User: The target is an SH3 domain-containing protein from Amycolatopsis: MDCSHPHSNKDSASGRTTTVLRYRTGPQNNCTALGQAARGTLIYYHCWTSGESVGGVSTWTWGRVAGTQHEGWFSDKYLDDGGSTKKC

The starting binder is a nanobody: QVQLVESGGGLVQAGDSLTLSCAASGRTDITKVSGWFRQHPGKEREFVASIIHFIDSTYYADSVKGRFTISRDDVKNMVYLQMNSLKPEDTAVYYCAARRIKFFSSDPSDYNYWGQGTQVTVSS

How does it sit?

Expert: Numbering runs sequentially along each chain, without an antibody scheme. In CDR3, Lys102 forms a salt bridge with target Asp76 and hydrogen-bonds to the backbone of target Asp81, Gly82 and Ser84. Beside it, Ile101 lies against target Asp81, and Phe103 against target Val57 and Gly82. In CDR2, Phe54 and Ile55 meet target Trp48, while Phe54 and CDR1's Lys32 touch target Thr85.

All structures and binding effects here are model predictions, not experimental findings. Each mutant is compared with the parent, the best design so far.

User: Binder Phe103 rests on target Val57 and Gly82. Should Phe103Thr bind worse than the parent?

Expert: Yes, far worse, by prediction. The mutant has no reliable pose. Threonine is probably too small and polar to cover that patch.

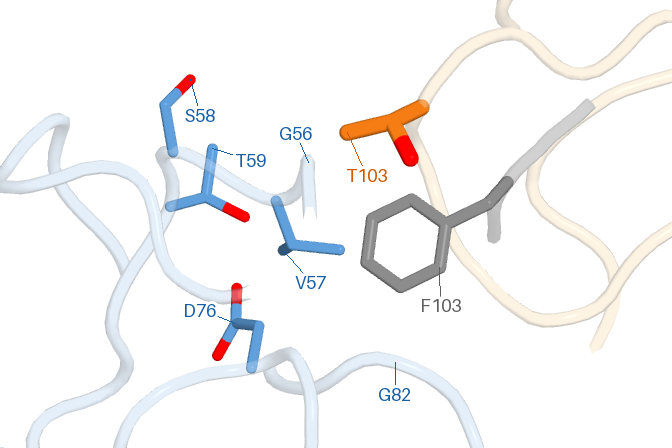
Phe103Thr near target Val57 and Gly82, with the old side chain gray, the new one orange and target residues blue. Throughout, dashed lines are the polar contacts of just the one model drawn; only those that persist from model to model count as bonds in the text.

User: Imagine Phe103Tyr at the same contact. How would affinity compare?

Expert: Predicted affinity is much lower, and the placement is uncertain. The ring remains, so the added hydroxyl may be hard to accommodate.

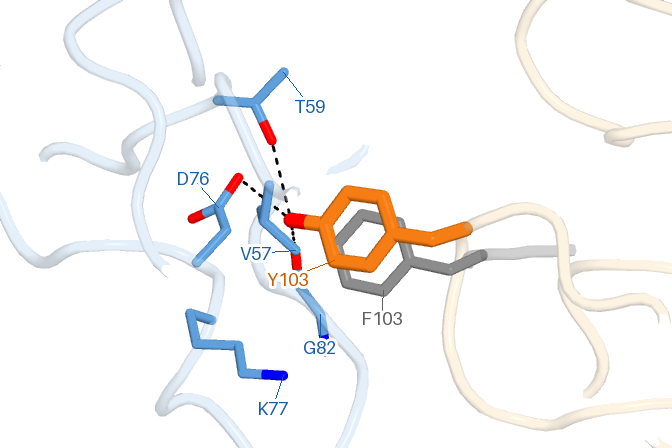
Phe103Tyr near target Val57, Asp76 and Gly82.

User: Binder Lys102 pairs with target Asp76 and bonds to the nearby loop backbone. Would Lys102Leu give me a better binder?

Expert: No, a far worse one is expected, with no dependable pose. Leucine can form neither a salt bridge nor side-chain hydrogen bonds, which likely removes an anchor.

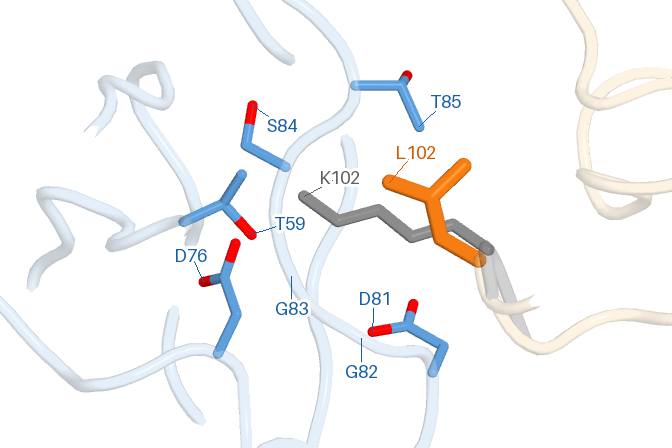
Lys102Leu laid onto the parent's pose, near target Asp76, Gly82 and Ser84.

User: Binder Ile101 leans on target Asp81. Is binding preserved with Ile101Ala?

Expert: No, predicted binding falls sharply, and the docking is unclear. A methyl group may offer too little surface there.

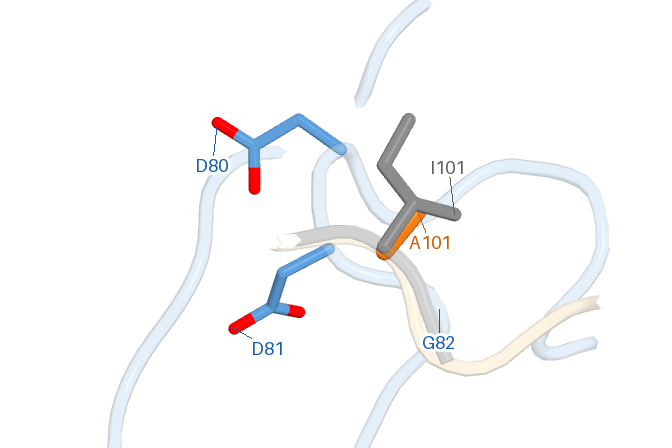
Ile101Ala near target Asp80, Asp81 and Gly82.

User: Should Ile101Arg, at that same contact, bind worse?

Expert: No, it is predicted to bind about the same, so the parent stays. Arginine still lies against target Asp81 and adds hydrogen bonds to the backbone of target Leu79 and Asp80. These may just compensate for losing isoleucine's shape.

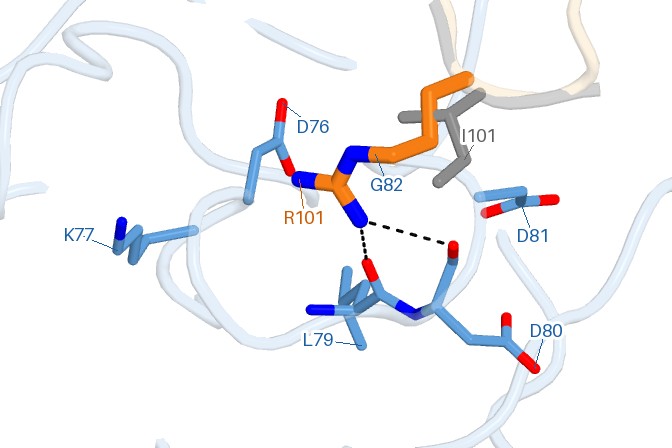
Ile101Arg near target Leu79, Asp80 and Asp81.

User: Binder Arg100, in CDR3, only grazes target Asp81. How would Arg100Asn compare?

Expert: Its computed affinity is much lower, with no convincing pose. So slight a contact doesn't explain this. Arginine may support the loop or favor the acidic target surface through its charge.

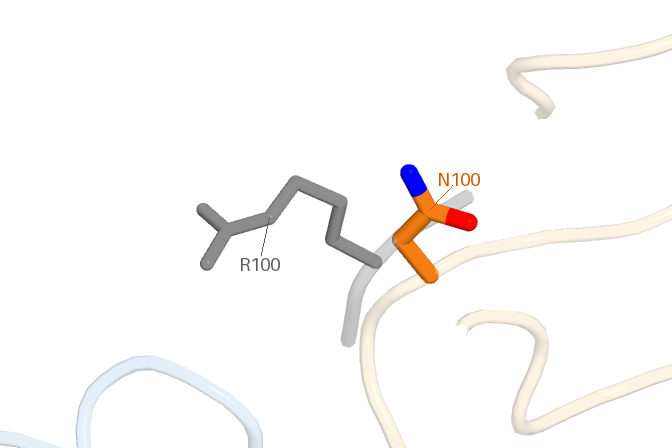
Arg100Asn, with no target residue close enough to draw.

User: Back at binder Ile101, against target Asp81, would Ile101Leu be an improvement?

Expert: No, it is predicted to be far worse and cannot be placed confidently. Leucine matches isoleucine's size but branches differently, so it may fit less well while lacking arginine's compensating hydrogen bonds.

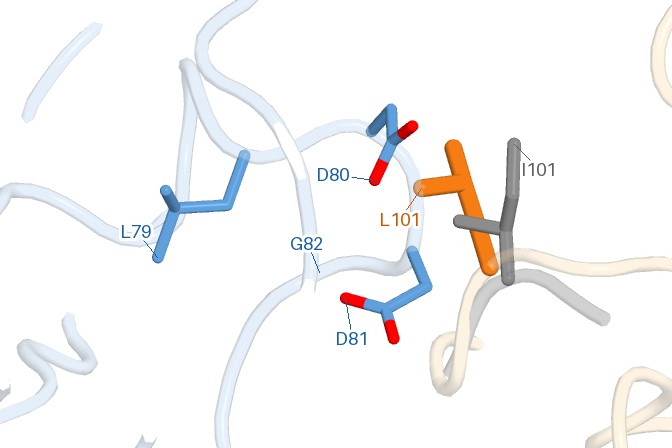
Ile101Leu near target Asp80, Asp81 and Gly82.

User: Is binding preserved with Arg100Trp, where the binder's arginine brushes target Asp81?

Expert: No, modelled binding drops steeply, and the pose is unresolved. Neither a small polar residue nor a large aromatic one substitutes, consistent with an indirect role for arginine.

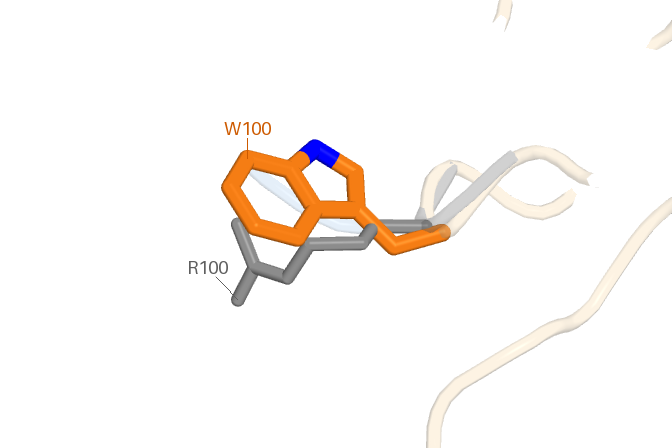
Arg100Trp, with no target residue within drawing range.

User: Binder Phe54 sits against target Trp48 and Thr85. Should Phe54Asp bind worse?

Expert: Yes, far worse in the prediction, with no trustworthy arrangement. A carboxylate beside tryptophan could lose contact with water without gaining a partner.

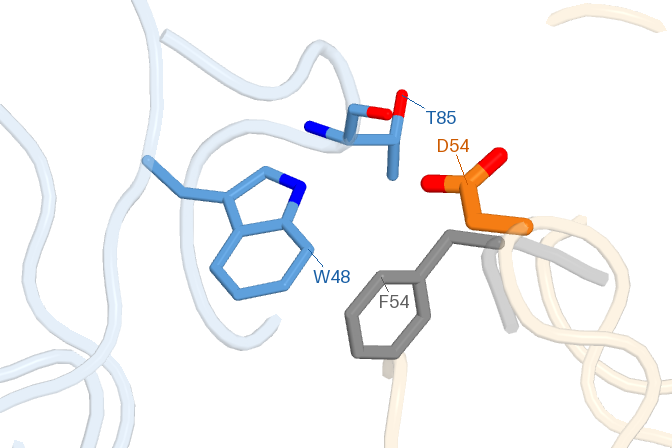
Phe54Asp laid onto the parent's pose, near target Trp48 and Thr85.

User: Imagine Phe54Leu against those two residues. What happens to affinity?

Expert: It is expected to be much lower, and the docking is again uncertain. Hydrophobicity alone seems insufficient, and leucine's branched shape may sit awkwardly.

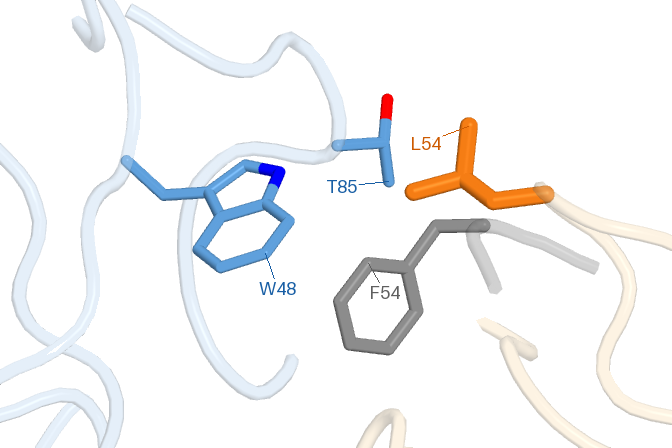
Phe54Leu near target Trp48 and Thr85.

User: Would Phe54Tyr, at the same site, give me a better binder?

Expert: Yes, it is predicted to be better, and it becomes the parent. Tyrosine keeps both contacts and also reaches target Thr59. Elsewhere, binder Lys32 gains a salt bridge with target Asp81, and binder Lys102 touches target Thr85. The benefit may come partly from a shift across the interface.

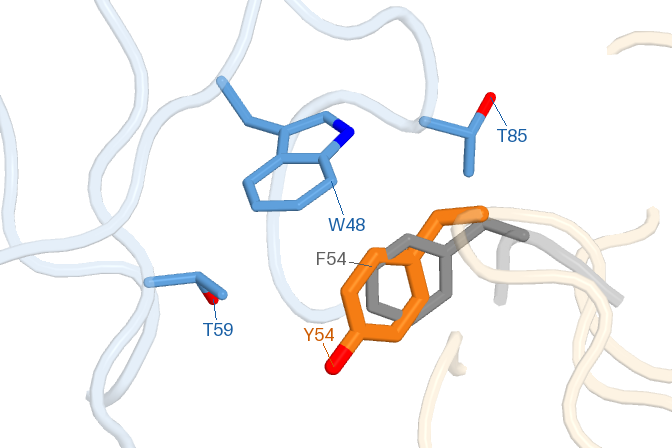
Phe54Tyr near target Trp48, Thr59 and Thr85.

User: Binder Lys32 now pairs with target Asp81 and touches target Thr85. Is binding preserved with Lys32Trp?

Expert: No, it is greatly reduced by prediction, with no clear pose. Tryptophan gives up the salt bridge and may crowd the target loop.

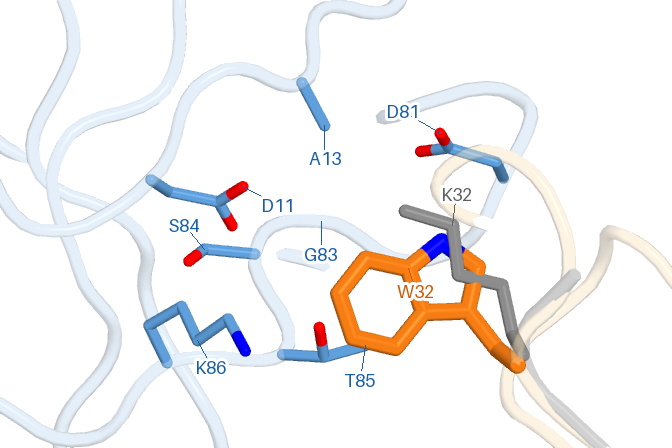
Lys32Trp laid onto the parent's pose, near target Asp81 and Thr85.

User: Binder Tyr54 contacts target Trp48, Thr59 and Thr85. Should Tyr54Gly bind worse?

Expert: No, it is predicted to bind better, and it is carried forward as the parent. Glycine hardly meets target Trp48 and Thr85, but other contacts appear. Binder Asp29 hydrogen-bonds to target Ser12, binder Lys32 bonds to the backbone of target Gly83, and binder His53 rests on target Thr85. Binder Lys102 loses a contact with target Gly83.

A ring is therefore not essential. Glycine may provide room or backbone freedom that aspartate and leucine cannot, letting neighboring residues settle in.

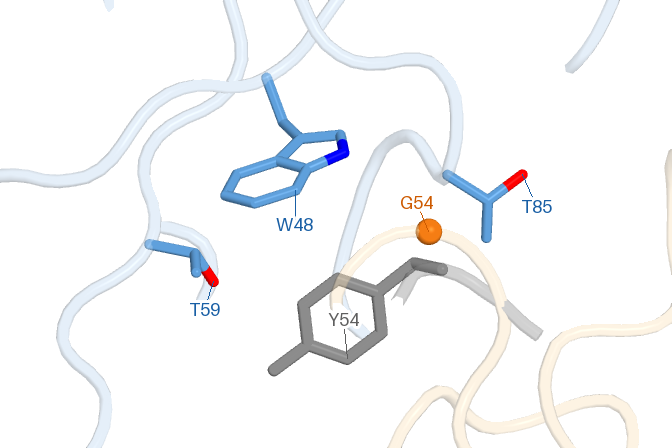
Tyr54Gly near target Trp48, Thr59 and Thr85.

User: Binder Ile55 lies on target Trp48. How would Ile55Val compare?

Expert: Predicted affinity is roughly unchanged, and isoleucine stays. Valine keeps the contact, suggesting that the extra carbon contributes little.

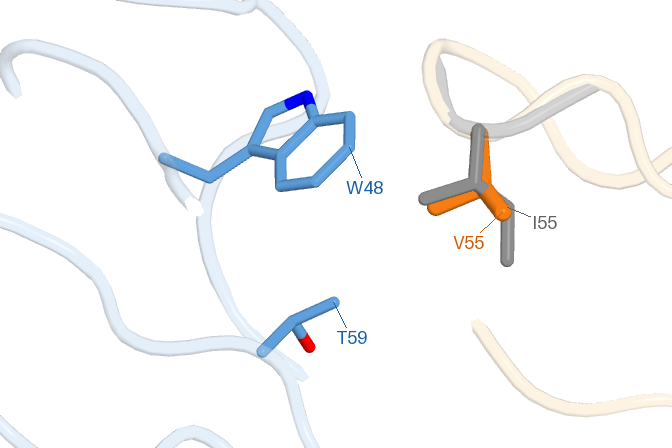
Ile55Val near target Trp48 and Thr59.

User: Binder Lys32 engages target Asp81, Gly83 and Thr85. Would Lys32Ser give me a better binder?

Expert: No, a far worse one is predicted, without a credible pose. Serine is small, so crowding is unlikely. The loss of lysine's reach and charge is the more plausible cause.

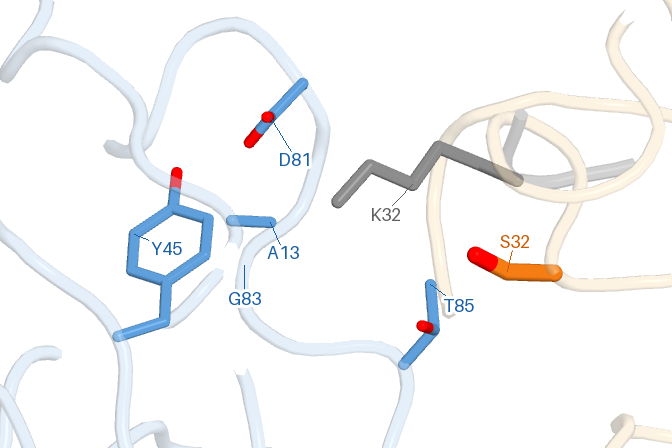
Lys32Ser near target Asp81, Gly83 and Thr85.

User: In CDR1, binder Asp29 hydrogen-bonds to target Ser12. Is binding preserved with Asp29Asn?

Expert: Yes, it is essentially preserved in the model, and the parent stands. Asparagine bonds to both the side chain and backbone of target Ser12, so the negative charge appears dispensable.

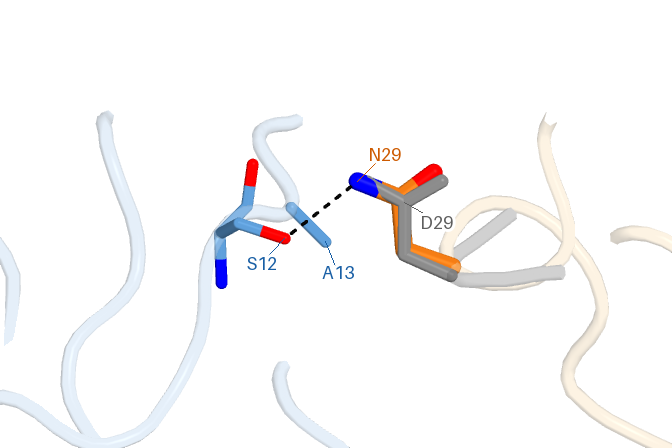
Asp29Asn near target Ser12 and Ala13.

User: Binder Thr31, also in CDR1, scarcely reaches target Thr85. Should Thr31Ile bind worse?

Expert: No, about the same is expected, so threonine stays. Isoleucine makes equally little contact, which probably explains the tolerance.

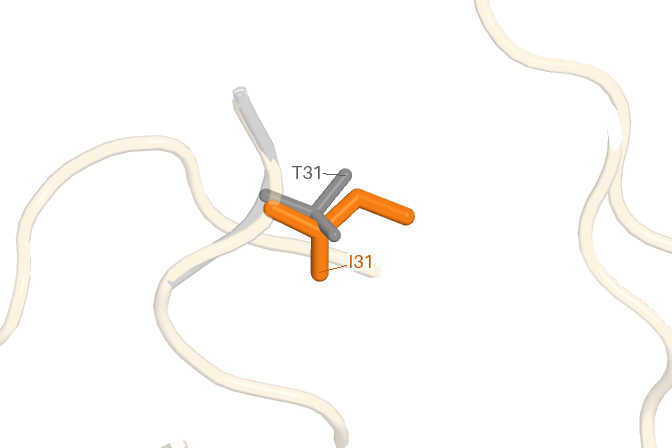
Thr31Ile, with no target residue near enough to show.

User: Imagine Lys32Tyr, replacing the binder's links to target Asp81, Gly83 and Thr85. How would affinity compare?

Expert: Computed affinity is much lower, and the placement is unreliable. Like tryptophan and serine, tyrosine lacks the positive charge that seems to matter beside target Asp81.

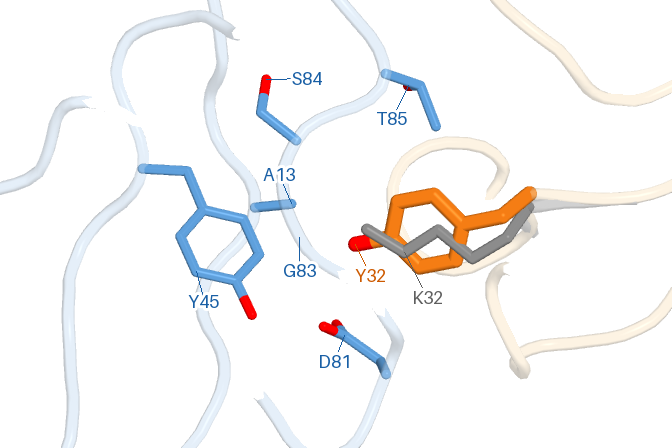
Lys32Tyr laid onto the parent's pose, near target Asp81, Gly83 and Thr85.

User: Which design is best overall?

Expert: The best is the glycine 54 design: QVQLVESGGGLVQAGDSLTLSCAASGRTDITKVSGWFRQHPGKEREFVASIIHGIDSTYYADSVKGRFTISRDDVKNMVYLQMNSLKPEDTAVYYCAARRIKFFSSDPSDYNYWGQGTQVTVSS

It differs from the start only by Phe54Gly, reached through tyrosine, and is predicted to bind far better, with a confident interface. Its framework Asp74 also forms a salt bridge with target Lys86.

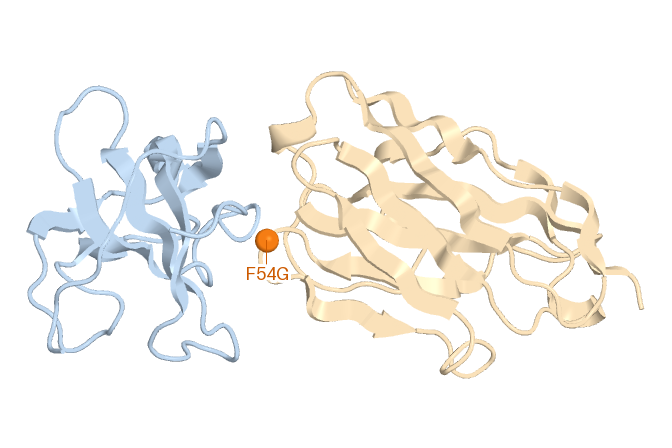
The final complex, with the target pale blue, the binder pale orange and the changed position marked by orange spheres.

User: What does this target want from a binder?

Expert: The predictions favor lysines at binder positions 32 and 102, pairing with target Asp81 and Asp76 and bonding to the loop backbone around target Gly82 and Gly83. They favor phenylalanine at 103 over target Val57 and Gly82, isoleucine or arginine at 101, and arginine at 100, though its role is unexplained.

Near target Trp48, they favor glycine at binder position 54, followed by tyrosine, with isoleucine or valine at 55. Binder position 29 accepts aspartate or asparagine as a partner for target Ser12, and 31 accepts threonine or isoleucine.

They argue against uncharged replacements for either lysine or Arg100, aspartate or leucine at 54, alanine or leucine at 101, and threonine or even tyrosine at 103.